The binder covers a helical face of the target, an HTH DNA binding domain protein, where greasy side chains lie among polar and charged ones. It is a 75-residue minibinder that meets this surface with two helices.

Target: MTELTYYADIADTLDHIGLIVREYRRGRRLSLRAAADECGVSATSLIRIESGEQSPTVGAVISLLRWMDGGAS

Starting binder: DDKIKRIERTIKELKKIKPKVQKHIKIIEKLIKKSDDDDKEDLKELKEILESLDKILENLIEEYEEKLKKAKKAQ

The two are predicted to dock like this:
Amino acid sequence: MTELTYYADIADTLDHIGLIVREYRRGRRLSLRAAADECGVSATSLIRIESGEQSPTVGAVISLLRWMDGGAS
Amino acid sequence: DDKIKRIERTIKELKKIKPKVQKHIKIIEKLIKKSDDDDKEDLKELKEILESLDKILENLIEEYEEKLKKAKKAQ
């Protein structure tokens, strides 16, 4: 029970990743399409993740974090 | 002026998220101690994700605080 509550709270916190991605993207002056190309997430998914309309998949979270941490290596 | 307010708002929002991430890292550390070997690997991966997010947040906050200094000097 408590563990499920923790997982839900973590998922809710990860839904804030959209703000972080947007501000990172804007800091690099990238369009949504250019950012999507760099991080390997579709432009449609990136739009929805940034707006908070879509919870990212674990794979999408990993791709976004690697991109923001190391750039397009 | 509007640029400065946007930067300040962004810093405020980022600073709200960072302690949440740190709290979750601590919770996951406790869950790892209670878990069997298979669950531990999943939790460690989740912990690594949150630690990366915490580092990115720290860097963004620092970057935006520097932007704020420059914007205030430029007016």
């Amino acid at each position: 029970m408590t563990e499920l509550t923790y997982y839900a709270d973590i998922a809710d916190t990860l839904d804030h990743i959209g703000l972080i991605v947007r501000e990172y993207r804007r800091g690099r002056r990238l369009s949504l399409r250019a950012a999507a190309d760099e991080c390997g997430v579709s432009a449609t998914s990136l739009i929805r993740i940034e707006s908070g309309e879509q919870s990212p998949t674990v794979g999408a979270v990993i791709s976004l974090l690697r991109w923001m941490d190391g750039g397009a290596s | 002026d509007d640029k400065i307010k946007r930067i300040e708002r962004t810093i405020k929002e980022l600073k709200k998220i960072k302690p949440k991430v740190q709290k979750h890292i601590k919770i996951i550390e406790k869950l790892i101690k209670k878990s069997d070997d298979d669950d531990k690997e999943d939790l460690k991966e989740l912990k690594e994700i949150l630690e990366s997010l915490d580092k990115i947040l720290e860097n963004l906050i620092e970057e935006y605080e520097e932007k704020l200094k420059k914007a205030k000097k430029a007016q």

All structures here are computer models, and every binding outcome is predicted from them rather than measured. Each step makes one or two swaps in the parent sequence, meaning the best design so far.

Q: Binder I56, on helix 2, rests against target L65 and M68. Suppose someone swaps in valine, I56V. Would that be a predicted upgrade for binding?

A: Yes, an upgrade, and I56V joins the parent sequence. Valine touches target M68 and D69, while binder L14 and I49 each lose a contact. The smaller side chain may let the helix settle more comfortably, though the contacts alone do not explain the gain.

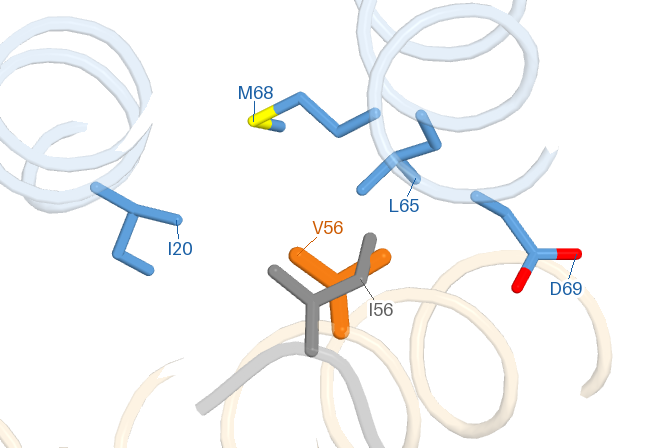
I56V beside target L65, M68 and D69, with the old side chain gray, the new one orange and target residues blue. Throughout, dashed lines are the polar contacts of just the one model drawn; the text follows the consensus of the predictions, so the two can differ.

Q: Binder E63, on helix 2, has no lasting contact with the target. Where does the E63F variant land relative to the parent sequence?

A: Above it in predicted binding, so E63F is kept. The ring lies against target G27, binder Y64 gains a hydrogen bond to that glycine's backbone, and binder I17 reaches target I20. Glycine has no side chain, which probably leaves a flat patch for a ring to cover.

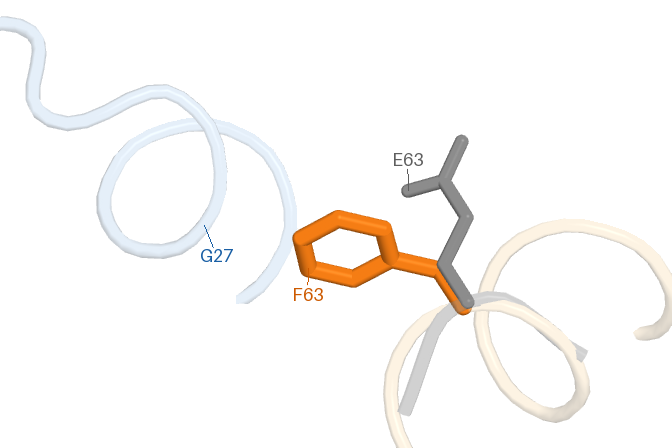
E63F beside target G27.

Q: Binder H24, on helix 1, hydrogen-bonds to target Y6 and T13 and also touches D9 and I10. Would you expect H24L to loosen the binder's hold?

A: No, the predicted hold is about the same, and histidine stays. Leucine meets target D9, I10 and T13 without the hydrogen bonds, while binder K20 gains a salt bridge to target D12. Nonpolar contact and the new charge pair may offset the loss.

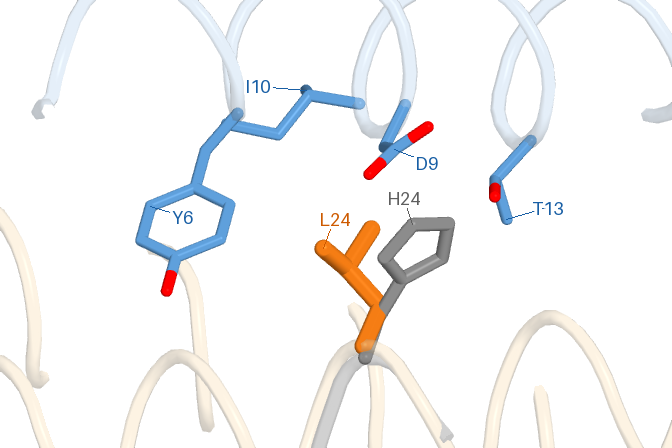
H24L beside target Y6, D9, I10 and T13.

Q: On helix 2, binder I49 touches target I62, and binder L57 touches target I20. What is the binding consequence of I49V with L57N?

A: Predicted binding is reduced, and neither swap is kept. Valine only grazes target L14, V61 and L65. Asparagine still meets target I20, but puts a polar amide against hydrocarbon. Either could be costly, and a new hydrogen bond from binder K20 to target H16 does not make up the difference.

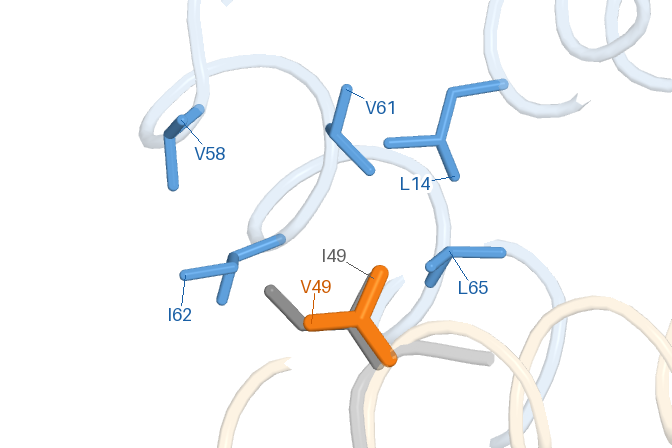
I49V beside target L14, V61, I62 and L65.

Q: Binder L60, on helix 2, nestles against target I20, E23 and Y24. Does L60F strengthen or weaken the modelled complex?

A: It weakens it greatly, so leucine stays. The model cannot place this variant reliably, leaving no new contacts to read. A rigid ring may be too bulky for the space.

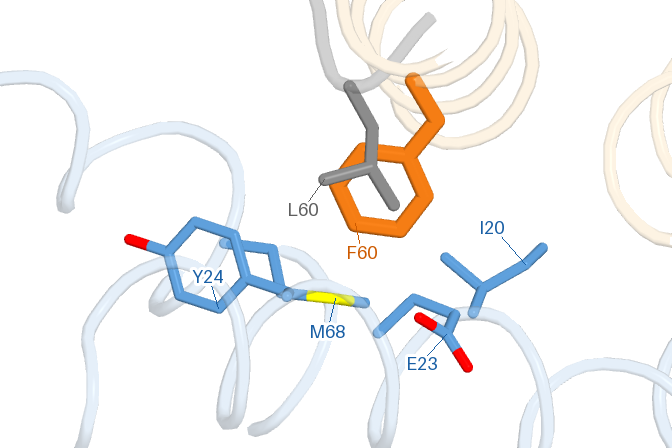
L60F beside target I20, E23, Y24 and M68.

Q: Binder V56 now sits against target M68 and D69. Would V56Y be an upgrade for binding?

A: No, it is a large predicted downgrade and is dropped. No dependable binding arrangement emerges. Since valine also beats isoleucine here, room is probably scarce.

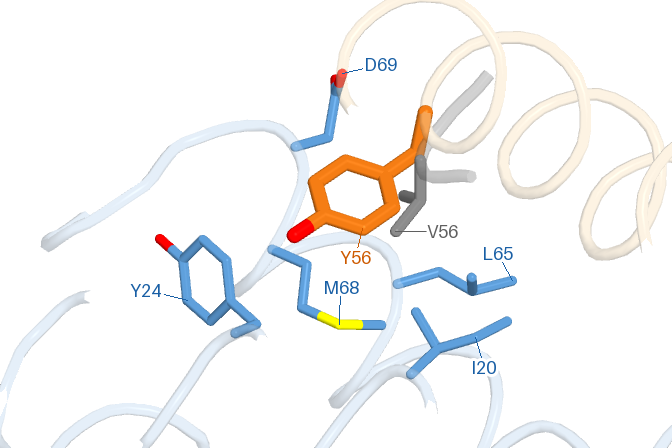
V56Y beside target Y24, L65, M68 and D69.

Q: Binder L60 still spans target I20, E23 and Y24. Where does L60V land relative to the parent sequence?

A: Below it in predicted binding, so leucine remains. Valine retains only target Y24, although binder L14 picks up target L19 and I20. Taken with the phenylalanine result, this suggests a pocket that valine underfills and a ring overfills.

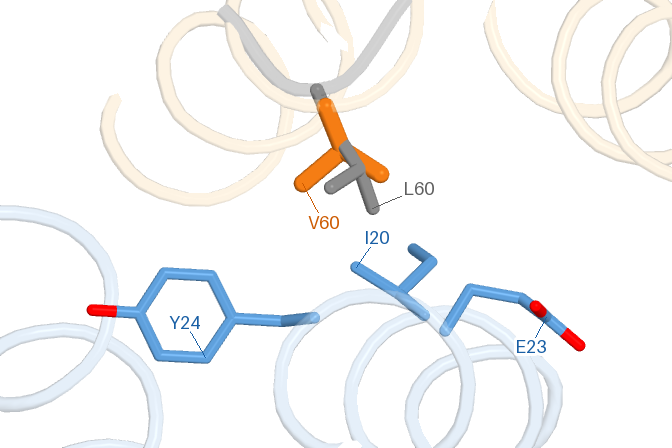
L60V beside target I20, E23 and Y24.

Q: Binder R6, on helix 1, lies near another positive charge, target R26. Would you expect R6Y to loosen the hold?

A: No, the predicted hold is essentially unchanged, and arginine stays. Tyrosine removes the like-charge pairing and hydrogen-bonds to target E23 and R26. However, binder I17 and L53 leave target I20, and binder Y64 loses its bond to target G27. The gains and losses may cancel.

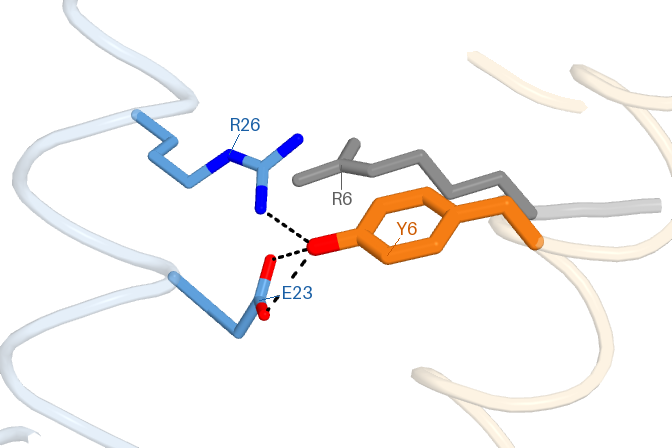
R6Y beside target E23 and R26.

Q: Binder I17, on helix 1, touches target H16 and I20, while binder F63 covers target G27. What do I17F and F63H together do to binding?

A: They reduce predicted binding and are discarded. The new phenylalanine adds contact with target T13, but the histidine scarcely reaches target G27, and binder H24, K55 and Y64 each lose an interaction. Crowding at binder position 17 or poorer cover at 63 could be responsible.

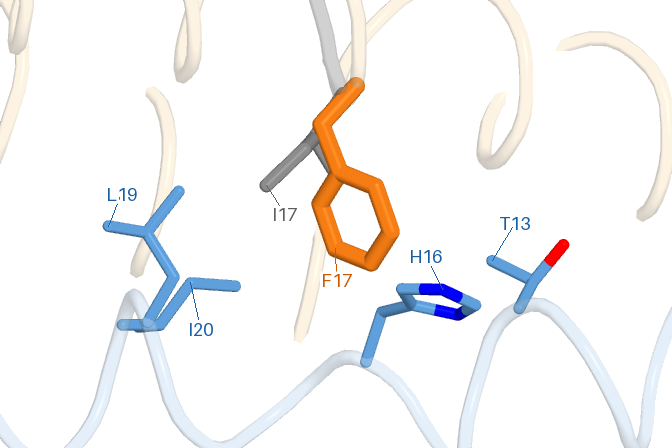
I17F beside target T13, H16, L19 and I20.

Q: Binder L50, on helix 2, leans on target I10. Does L50I strengthen or weaken the modelled complex?

A: It weakens it, so leucine stays. Isoleucine touches target L14 instead, and binder H24 loses its backbone hydrogen bond to target Y6. The two side chains are the same size, so branching nearer the backbone probably spoils the fit.

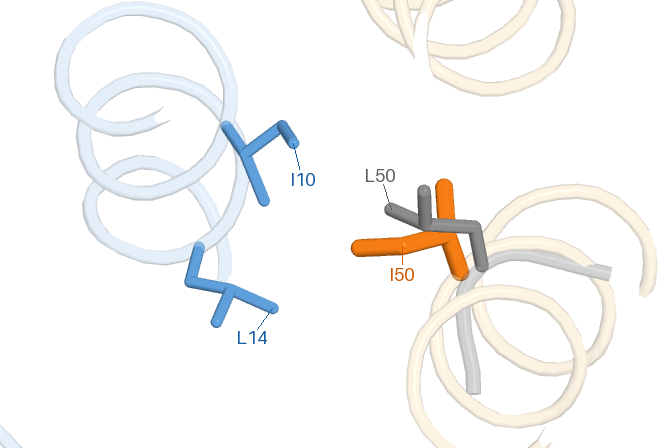
L50I beside target I10 and L14.

Q: Binder Y64, on helix 2, lies against target E23 and hydrogen-bonds to the backbone of target E23 and G27. Would Y64H be an upgrade?

A: No, it is a predicted downgrade and is set aside. Histidine makes a hydrogen bond to target E23 but loses the other contacts, and binder I17 leaves target I20. A shorter, mostly uncharged ring probably offers too little in exchange.

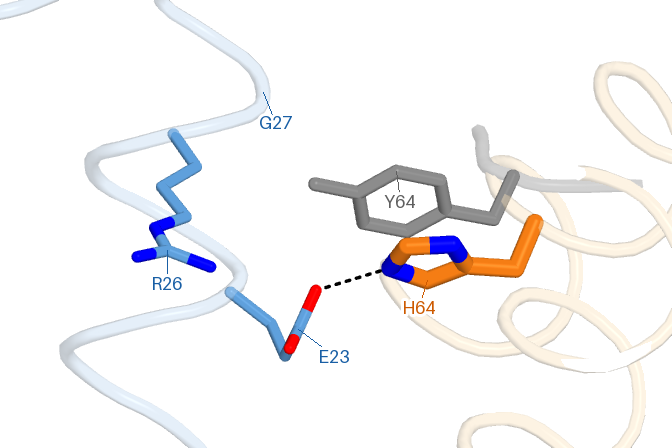
Y64H beside target E23, R26 and G27.

Q: On helix 2, binder K55 forms a salt bridge with target D69, and binder Y64 still contacts target E23 and G27. Where does K55R with Y64K land relative to the parent sequence?

A: Far above it in predicted binding, and both swaps are kept. Arginine preserves the bridge to target D69, which also gains a hydrogen bond from binder S52. Lysine lies along target E23, bonds to its backbone and adds a salt bridge. Binder I17 and L53 lose touch with target I20. Pairing both acids with positive charges plausibly explains the gain, but neither swap is tested alone.

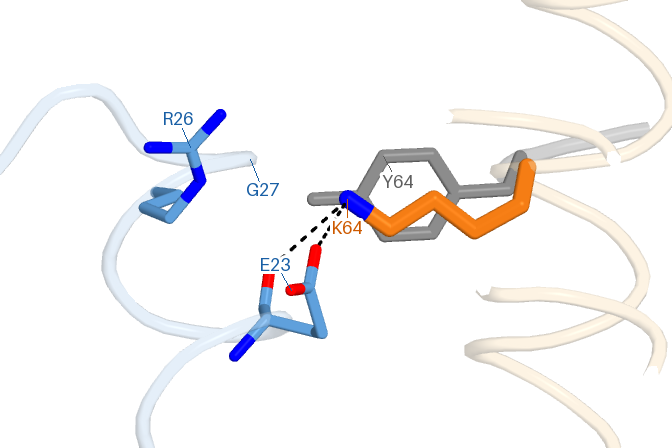
Y64K beside target E23, R26 and G27.

Q: Binder K20, on helix 1, only brushes target T13 and H16. Would you expect K20S to loosen the hold?

A: Yes, the predicted hold loosens, so lysine stays. Serine hydrogen-bonds to target T13, and binder L14 and I17 regain target L19 and I20, respectively. These added contacts do not explain the decline. Serine's weaker preference for helices may contribute.

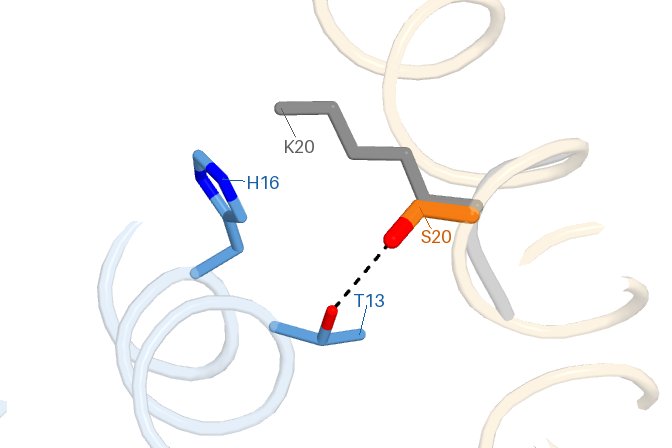
K20S beside target T13 and H16.

Q: Binder L53, on helix 2, rests on target L65. What is the binding consequence of L53Q?

A: Predicted binding is sharply reduced, and the swap is dropped. Glutamine touches target I20 and L65 and bonds to the backbone of target T13, while binder H24 loses its backbone bond to target Y6. Burying an amide among greasy side chains probably costs more than the new contacts return.

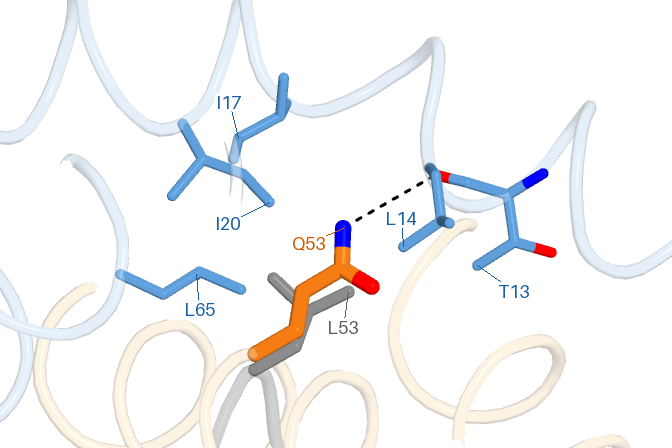
L53Q beside target T13, I20 and L65.

Q: Binder K20 still skims target T13 and H16, while binder K72, on helix 2, makes no persistent target contact. Does K20Q with K72I strengthen or weaken the modelled complex?

A: It does neither, and the parent sequence stands. Glutamine hydrogen-bonds to target T13, as serine does, and isoleucine finds no steady partner. A long, helix-friendly side chain may matter more at binder position 20 than that bond, though the second swap clouds the comparison.

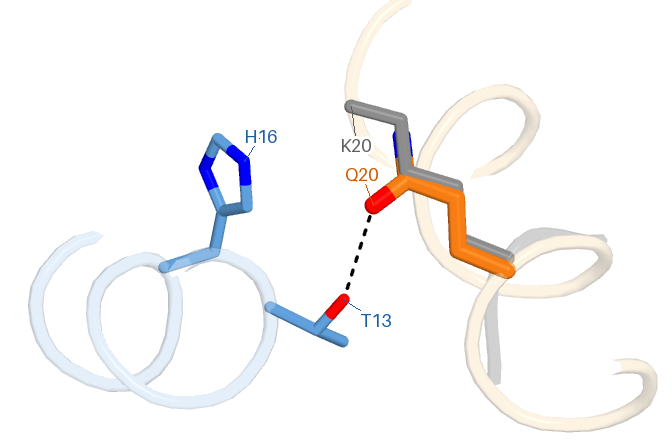
K20Q beside target T13 and H16.

Q: Binder V21, on helix 1, lightly touches target T13, and binder L60 sits against target I20, E23 and Y24. Would V21H with L60W be an upgrade?

A: No, the pair is a large predicted downgrade and is discarded. The model finds no trustworthy placement. Tryptophan is the likelier cause, given how phenylalanine fares there, but the histidine may contribute.

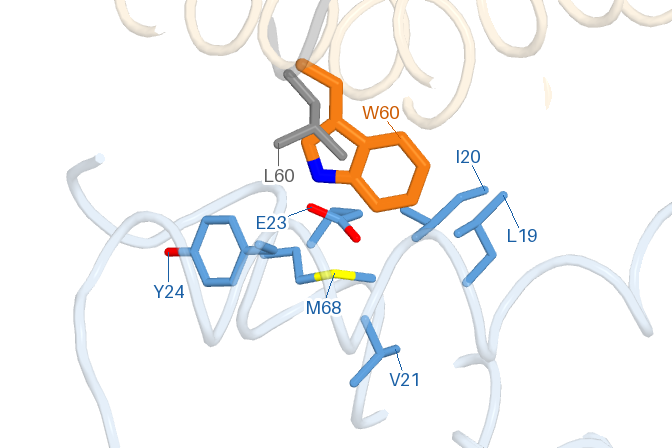
L60W, with the variant laid onto the earlier design's pose, beside target I20, E23, Y24 and M68.

Q: Binder L31, on helix 1, touches target Y6. Where does L31K land relative to the parent sequence?

A: On par in predicted binding, so leucine stays. Lysine keeps the contact with target Y6 and adds a salt bridge to target E3. That pair is probably exposed to water, where charges gain little by meeting.

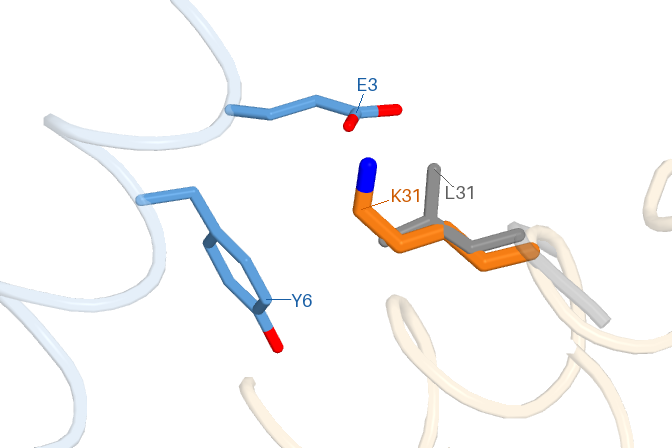
L31K beside target E3 and Y6.

The best design overall carries I56V, E63F, K55R and Y64K. It is predicted to bind far better than the start, with a confidently modelled interface.

Final binder: DDKIKRIERTIKELKKIKPKVQKHIKIIEKLIKKSDDDDKEDLKELKEILESLDRVLENLIEFKEEKLKKAKKAQ

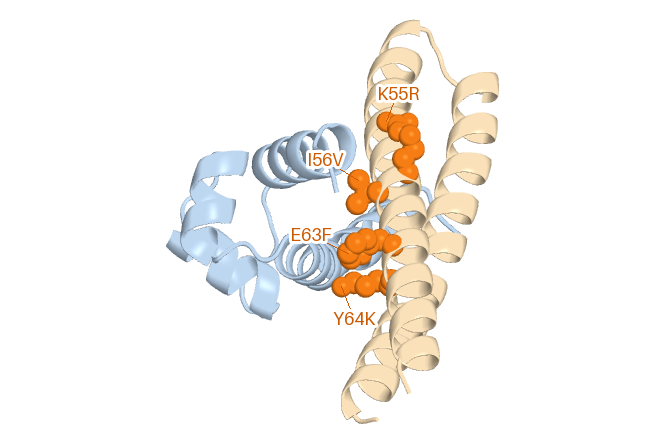
The final complex, with the target pale blue, the binder pale orange and side chains that differ from the start as orange spheres.

The predictions favor a closely fitted nonpolar core on binder helix 2: leucine at 50, leucine at 53 against target L65, valine at 56 against target M68, and leucine at 60 against target I20, E23 and Y24. Binder I49 and L57 also appear worth keeping, though they are tested only together. Beside this core, the models favor phenylalanine at 63 over target G27 and, as a pair, arginine at 55 and lysine at 64 facing target D69 and E23.

Helix 1 covers target Y6, I10 and T13, largely through binder H24, I27, I28 and L31, and tolerates the swaps tried at 6, 24 and 31. The predictions argue against rings at binder positions 56 and 60, valine at 60, isoleucine at 50, a polar amide at 53 and serine at 20. An extra hydrogen bond or salt bridge does not by itself assure better predicted binding.